# Editing a nanobody against Clostridium HutD

The target is the HutD protein from Clostridium.

Target sequence: MKYDINVITKENQITKRWSGGTTTEICIFPKDSNYEDRNFIWRISSANVENEESNFTYLKNIWREIMILDGNIKLIHNDETSINLGKFEKHSFSGQWETRSYGKVTDFNLMVSEKANGNISYIRLNEHTMSEFSLNIKNKRNHKNLSYGFYCYEGNIKVCLDNKSFTLNKNDFFLINLKKGFGSMSLINESDNTAHIVKVKIVYN

Starting nanobody, numbered sequentially along the chain: EVQLVESGGGLVQAGGSLRLSCVASGITISNHILAWYRQPPGNERDWVATIYKGLTSYADSVKGRFTVSRDNAKNTLYLQMNSLEPEDTATYYCWDLSKGIWGQGTLVTVSS

The predicted pose of the binder on its target:
Amino acid sequence: MKYDINVITKENQITKRWSGGTTTEICIFPKDSNYEDRNFIWRISSANVENEESNFTYLKNIWREIMILDGNIKLIHNDETSINLGKFEKHSFSGQWETRSYGKVTDFNLMVSEKANGNISYIRLNEHTMSEFSLNIKNKRNHKNLSYGFYCYEGNIKVCLDNKSFTLNKNDFFLINLKKGFGSMSLINESDNTAHIVKVKIVYN
Amino acid sequence: EVQLVESGGGLVQAGGSLRLSCVASGITISNHILAWYRQPPGNERDWVATIYKGLTSYADSVKGRFTVSRDNAKNTLYLQMNSLEPEDTATYYCWDLSKGIWGQGTLVTVSS
């Protein structure tokens, strides 16, 4: 199995304040891209929404997948479609839609450009358990690249593959860029507390 | 040289049982993350079970029927397979995730 790994710890993530809360950029690709220029292929962030009512930024040609990590939120798209999201529930929408939100939450957000497709999912890892994940380059299908990410929202876990082991504490992010072959990865919770993990899969060119 | 060698595969009728063994040589596996995978004919390898220290995890398709264990004194990983079904027909592989090493595989055929 051929791959690259990048562990982005909480202290190496940059948090910026805005009028309605804070946003932490967890990871952005390519490394030399930035949010303000909208020249990224994909971007992962977490926000604390501190106002009861907020407007989402207009993002041309960007698709968003959002998961609520804490709290409850109501989203209204284009003054027409309404959806309620609770803890660990997810929703996909266009960054081009006019989106209002009602409620104070912590969220997790995957943004993808037209060059990428991605999804996010929730993993509950109970105390003294582990989960196994198959890593197969064929999962990129017709794209050039395949990436998996694991964000430890709560708890602490060990990530293991090959002869390597990594500790993820609260708010740490593990990124693996799969290049060739087949293998597996284990998430291990040796603690007395449940770990709450967000899994990300991104295929892109 | 480091090797993982599976044994215990064979032909068994549906509802039967088999115990697979994976003997490690050239390394000590006592604190390694070890797994069983299986490759059904014409398909990709699927994860079956993992063991790390006292922790175990199983694929949904085998929960309650298969048990992974190890004997550190014998440097051996085991898979006890009960209530076998034709869908369990596959080549079974031992995987040492800590070293990135596959065994050669042992064929299990479950006939109806």

All structures and effects on binding described here are computed by a model, not measured.

## Aspartate in place of Gly100

Aspartate in place of Gly100, in the binder's CDR3, scores below the starting design. Glycine only grazes the target's Asp162, and the variant cannot be placed reliably on the target. A new carboxylate may be repelled by that acidic neighbour. The starting design remains the reference, the best so far and the basis of each new variant.

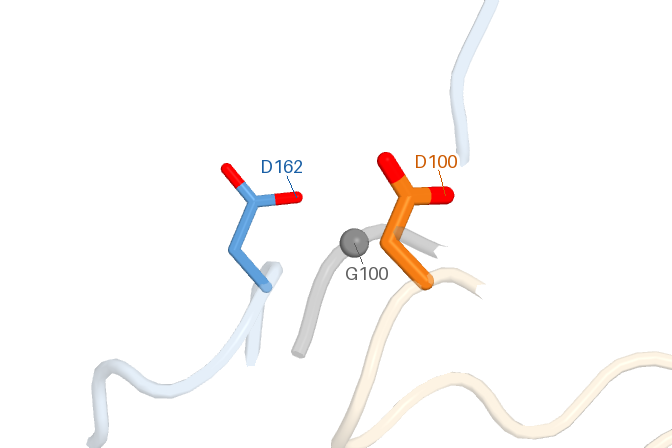
Aspartate in place of Gly100 near target Asp162, with the old residue gray, the new one orange and the target blue. The close-ups each come from a single predicted structure, whose polar contacts are dashed; the discussion ignores those that don't recur across predictions.

## Aspartate in place of Tyr52 and serine in place of Lys99

Aspartate in place of Tyr52 (CDR2), together with serine in place of Lys99 (CDR3), is predicted to impair binding. Tyrosine lies against the target's Met130 and Ile188 and hydrogen-bonds to its Lys158, whereas Lys99 scarcely reaches target Asp162 and Asn163. No dependable pose emerges. Losing the ring is the likelier cause, though the edits are not separated.

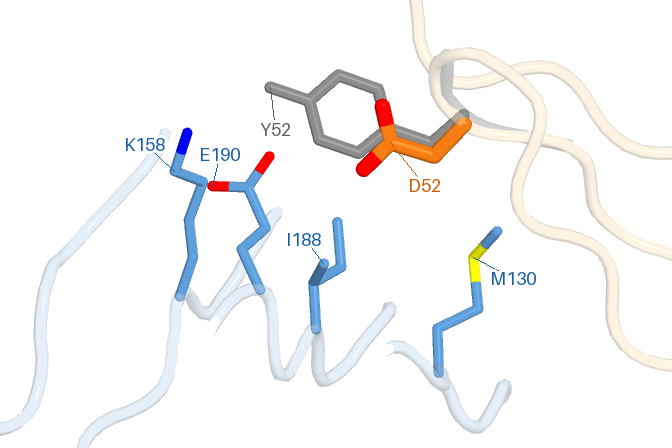
Aspartate in place of Tyr52, overlaid on the reference pose, with target Met130, Lys158 and Ile188.

## Tryptophan in place of Ser98 and alanine in place of Gly100

The variant with tryptophan in place of Ser98 and alanine in place of Gly100 underperforms in silico. In the reference, Ser98 forms backbone hydrogen bonds with target Asp162 and Asn163, while Gly100 is peripheral. The variant's binding mode is uncertain. Either added bulk or lost flexibility could disturb this stretch of CDR3.

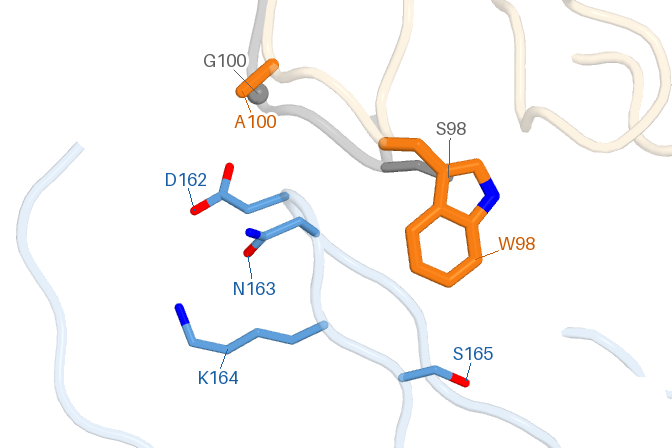
Tryptophan in place of Ser98 and alanine in place of Gly100, beside target Asp162 through Ser165.

## Histidine in place of Tyr52

Histidine in place of Tyr52 scores below the reference, and the model finds no convincing pose. Although aromatic, histidine is smaller and more polar than tyrosine, so it may be unable to cover target Met130 and Ile188 while also reaching Lys158.

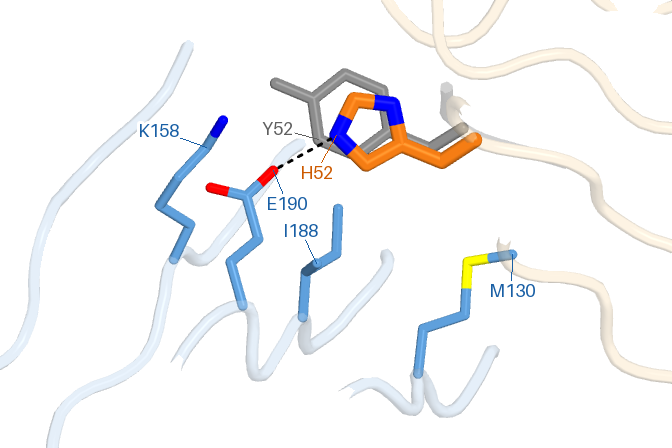
Histidine in place of Tyr52, with target Met130, Lys158, Ile188 and Glu190.

## Aspartate in place of Ser98

Aspartate in place of Ser98 is predicted to impair binding. Serine's bonds to target Asp162 and Asn163 use the backbone, so aspartate could in principle keep them, yet the variant has no reliable placement. Repulsion from Asp162 is a plausible explanation. The reference is still the starting design.

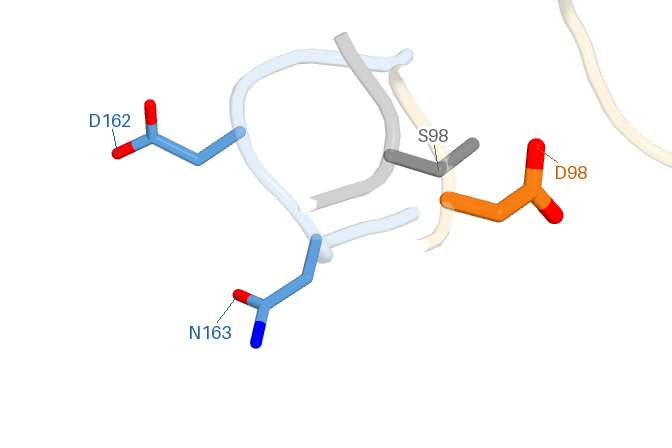
Aspartate in place of Ser98, next to target Asp162 and Asn163.

## Glutamate in place of Leu97

Glutamate in place of Leu97, in CDR3, outperforms the reference in silico and is carried forward. Leucine rests against target Cys160, Leu161, Ser184 and Met185 and shares a backbone hydrogen bond with Asp162. Glutamate stays against Ser184 and Met185, and hydrogen-bonds to Ser184 and to both the side chain and backbone of Ser186.

Serine hydroxyls are good donors for a carboxylate. These bonds apparently outweigh the nearby negative charge of target Glu132 and the loss of the backbone bonds from binder positions 97 and 98 to target Asp162.

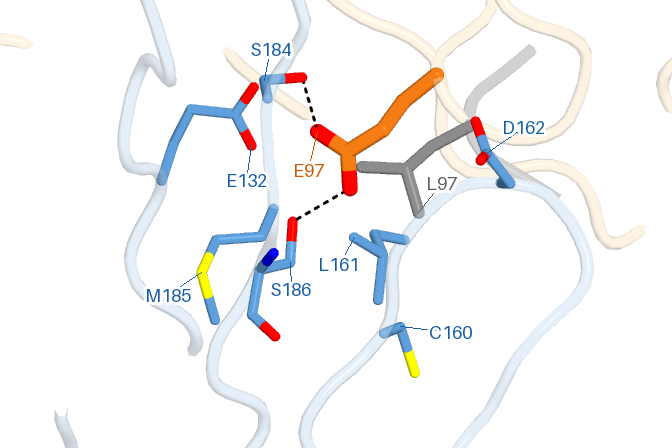
Glutamate in place of Leu97, with target Glu132, Asp162, Ser184 and Ser186.

## Glycine in place of Ser57

Glycine in place of Ser57, in CDR2, scores about level with the reference and is not kept. Serine touches target Met130 and hydrogen-bonds to its backbone. Glycine hardly meets it, but the binder's Thr56 forms a backbone bond there instead, and framework Tyr37 and Trp47 gain packing. These gains may be offset by lost bonds from Tyr52 to target Lys158 and from Ser98 to target Asn163.

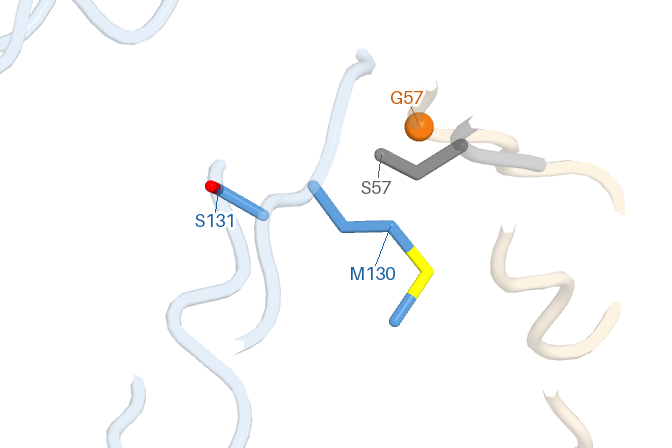
Glycine in place of Ser57, beside target Met130 and Ser131.

## Valine in place of Thr50

Valine in place of Thr50, in CDR2, is predicted to improve binding and joins the reference. Threonine contacts target Met130 and hydrogen-bonds to Glu132, whereas valine packs against both. The side chains have nearly the same shape, suggesting that a methyl group is worth more beside the methionine than a hydroxyl and its bond.

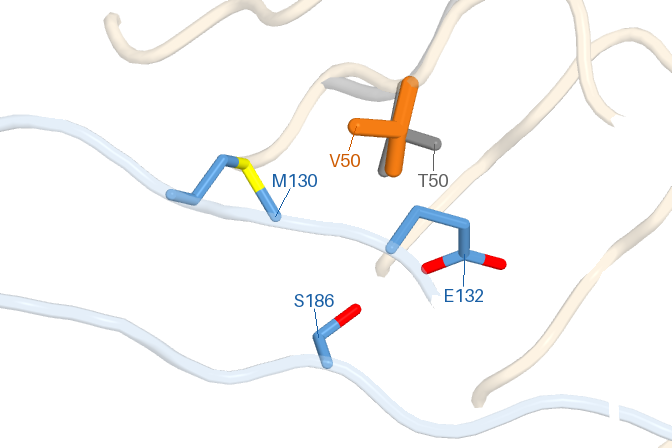
Valine in place of Thr50, with target Met130, Glu132 and Ser186.

## Phenylalanine in place of Val50

With phenylalanine in place of Val50, the variant scores far below the reference and has no credible pose. The space that valine fills against target Met130 and Glu132 is probably too tight for a phenyl ring. Valine stays.

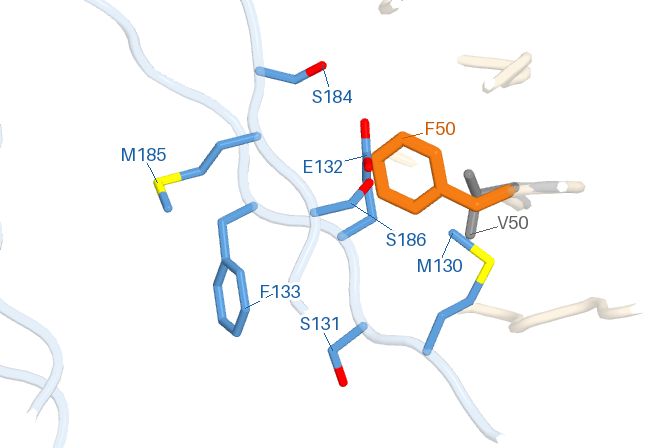
Phenylalanine in place of Val50, overlaid on the reference pose, with target Met130, Glu132, Ser184 and Ser186.

## Isoleucine in place of Leu55 and threonine in place of Ser98

Isoleucine in place of Leu55 (CDR2) and threonine in place of Ser98 (CDR3) together score above the reference, and both are kept. Isoleucine retains leucine's contacts with target His128 and Met130 and adds Thr129. Threonine preserves the backbone bond to target Asn163. Elsewhere, binder Ile33 gains contact with target Ile188, and binder Lys53 forms a salt bridge with target Glu190. Isoleucine's branching may fit the strand better, but neither edit can be credited alone.

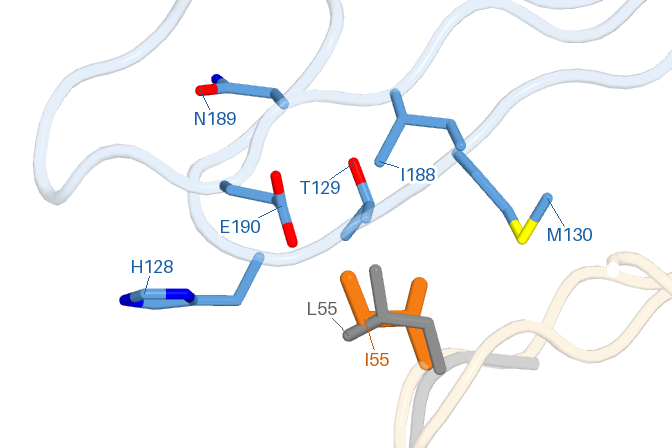
Isoleucine in place of Leu55, along target His128, Thr129 and Met130.

## Tryptophan in place of Tyr52

Tryptophan in place of Tyr52 underperforms in silico. The indole spreads across target Met130, Lys158, Ile188 and Glu190 but lacks tyrosine's hydrogen bond to Lys158. The salt bridge from binder Glu44 to target Lys138 also disappears, as does some packing by binder Ile33 and Tyr37. Broader coverage seems not to repay these losses.

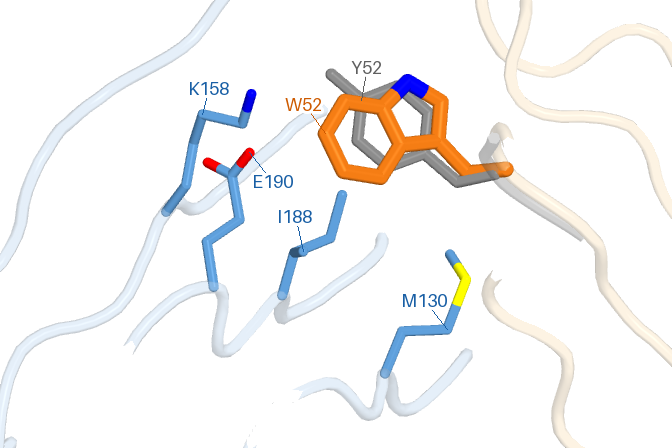
Tryptophan in place of Tyr52, among target Met130, Lys158, Ile188 and Glu190.

## Leucine in place of Ile55 and alanine in place of Glu97

Leucine in place of Ile55, combined with alanine in place of Glu97, is predicted to impair binding severely. Leucine touches the same target residues as isoleucine. Alanine, however, gives up the bonds to target Ser184 and Ser186 and merely brushes Asp162, while binder Thr98 loses its backbone bond to target Asn163. The contacts implicate position 97, although that edit is not tested alone.

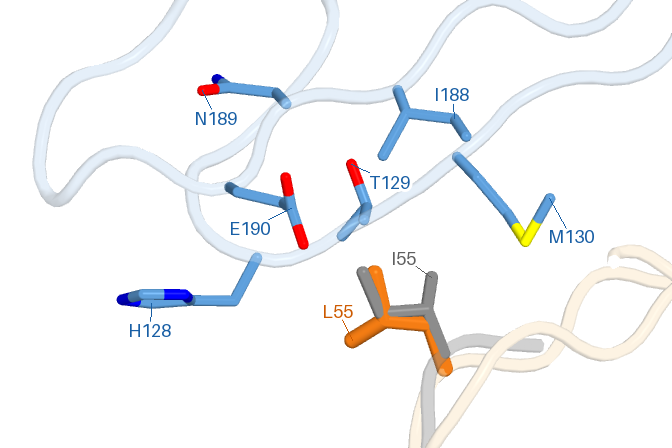
Leucine in place of Ile55, with target His128, Thr129 and Met130.

## Valine in place of Ile33

Valine in place of Ile33, in CDR1, leaves predicted binding essentially unchanged, so isoleucine stays. The shorter side chain keeps contact with target Cys160 but no longer reaches Ile188. Shifts elsewhere may cancel out: for example, binder Ile55 gains contact with target Glu190, while binder Arg45 leaves target Phe182.

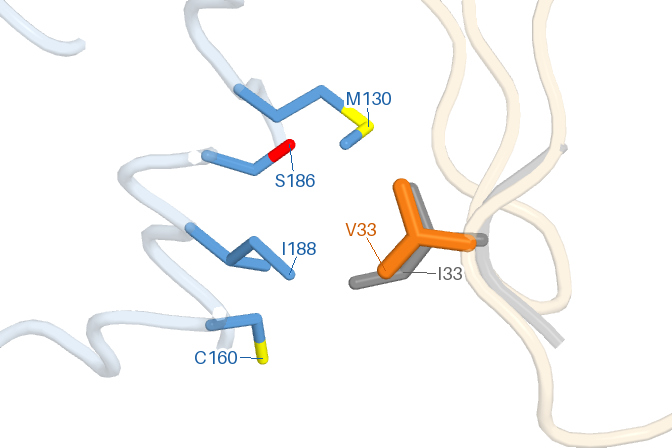
Valine in place of Ile33, near target Cys160 and Ile188.

## Methionine in place of Tyr52

Methionine in place of Tyr52 scores far below the reference. It lies against target Met130, Ile188 and Glu190 without bonding to Lys158, and binder Glu97 loses its packing against target Ser184. A flexible nonpolar chain appears to be a poor substitute for a rigid ring with a polar tip.

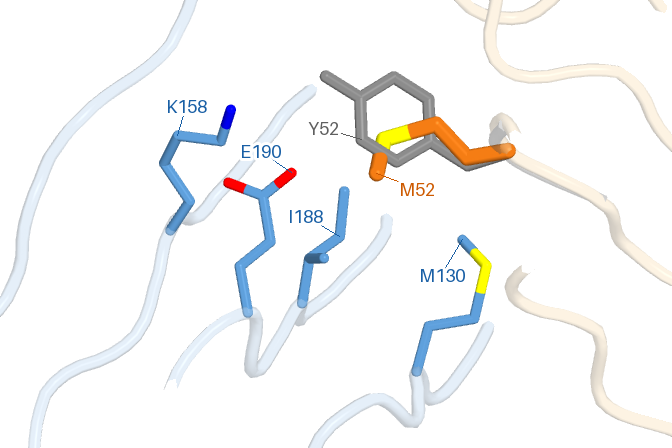
Methionine in place of Tyr52, with target Met130, Lys158, Ile188 and Glu190.

## Leucine in place of Tyr52

Leucine in place of Tyr52 underperforms by a wide margin in silico. It still meets target Met130 and Ile188, but the bond to Lys158 is gone, along with the salt bridges from binder Glu44 and Lys53. Hydrophobic contact alone again seems insufficient, and the reference keeps tyrosine.

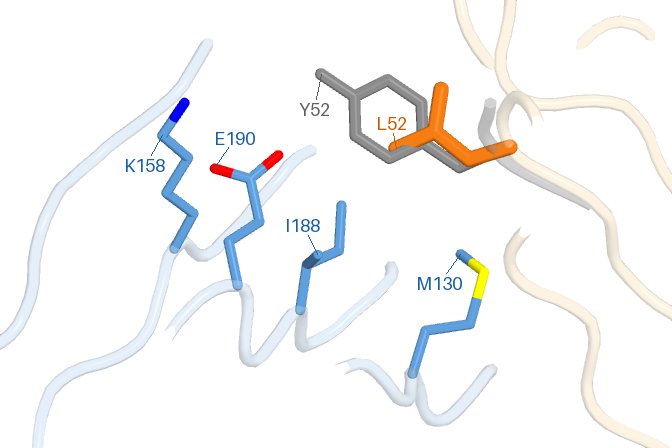
Leucine in place of Tyr52, beside target Met130, Lys158 and Ile188.

## Glycine in place of Ser57

On a reference that now carries Val50, Ile55 and Thr98, glycine in place of Ser57 is predicted to improve binding and is adopted. Serine's packing and hydrogen bond with target Met130 are again lost. Binder Ile55 gains contact with target Ile188 and Glu190, and Tyr37 with target Glu132. Meanwhile, binder Ile33 leaves Ile188, and binder Tyr37 and Arg45 leave target Phe182.

This time Tyr52 keeps its bond to target Lys158, which may explain why a previously neutral edit now helps. Glycine perhaps lets CDR2 settle differently against the strands.

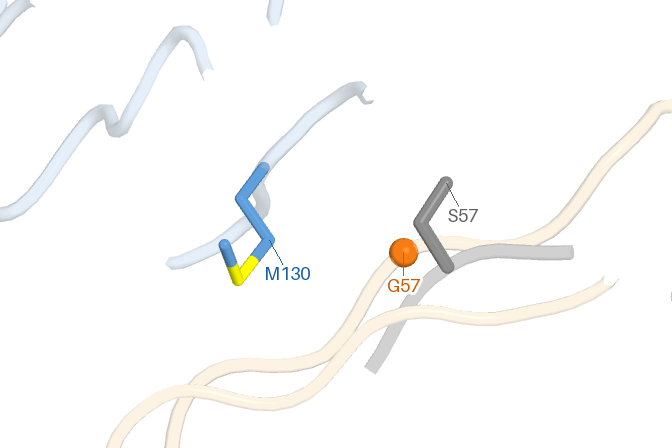
Glycine in place of Ser57, next to target Met130.

## Valine in place of Ile33

With Gly57 present, valine in place of Ile33 scores above the reference and is retained. Both side chains contact target Cys160. Isoleucine has already lost touch with target Ile188, so shortening it may now cost little. The contacts do not explain the gain, as the only change is a lost salt bridge between binder Glu44 and target Lys138.

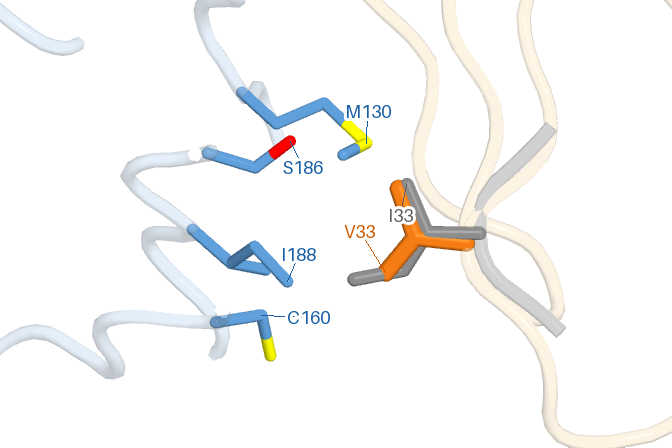
Valine in place of Ile33, with target Met130, Cys160, Ser186 and Ile188.

## The resulting design

The best design overall carries Val33, Val50, Ile55, Gly57, Glu97 and Thr98. It scores far above the starting nanobody, and its interface is predicted with confidence.

Final sequence: EVQLVESGGGLVQAGGSLRLSCVASGITISNHVLAWYRQPPGNERDWVAVIYKGITGYADSVKGRFTVSRDNAKNTLYLQMNSLEPEDTATYYCWDETKGIWGQGTLVTVSS

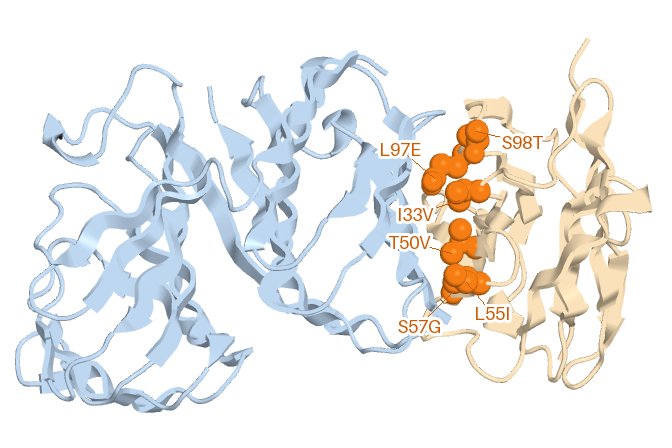
The final complex, with the target pale blue, the binder pale orange and the side chains that differ from the start as orange spheres.

## What HutD wants from a binder

The predictions favor a CDR2 that covers the target strands around Met130 and Ile188. At binder position 52, they prefer tyrosine over every replacement tried, probably because it combines that packing with a hydrogen bond to target Lys158. Position 50 suits a small nonpolar valine, and position 55 a branched aliphatic side chain.

In CDR3, the predictions favor Glu97 bonding to target Ser184 and Ser186, with Trp95 also bonding to Ser184 and a small neutral residue at position 98. Framework Tyr37 and Trp47 meet target Glu132, although neither they nor Trp95 are varied. Gly57 and Val33 help only after other edits are in place, so a neutral edit can merit a second test.

The predictions disfavor replacing Tyr52, putting a bulky ring at position 50, and placing aspartate at position 98 or 100 near target Asp162. Trimming Glu97 to alanine and enlarging position 98 to tryptophan also look unfavorable, though the evidence comes only from paired edits.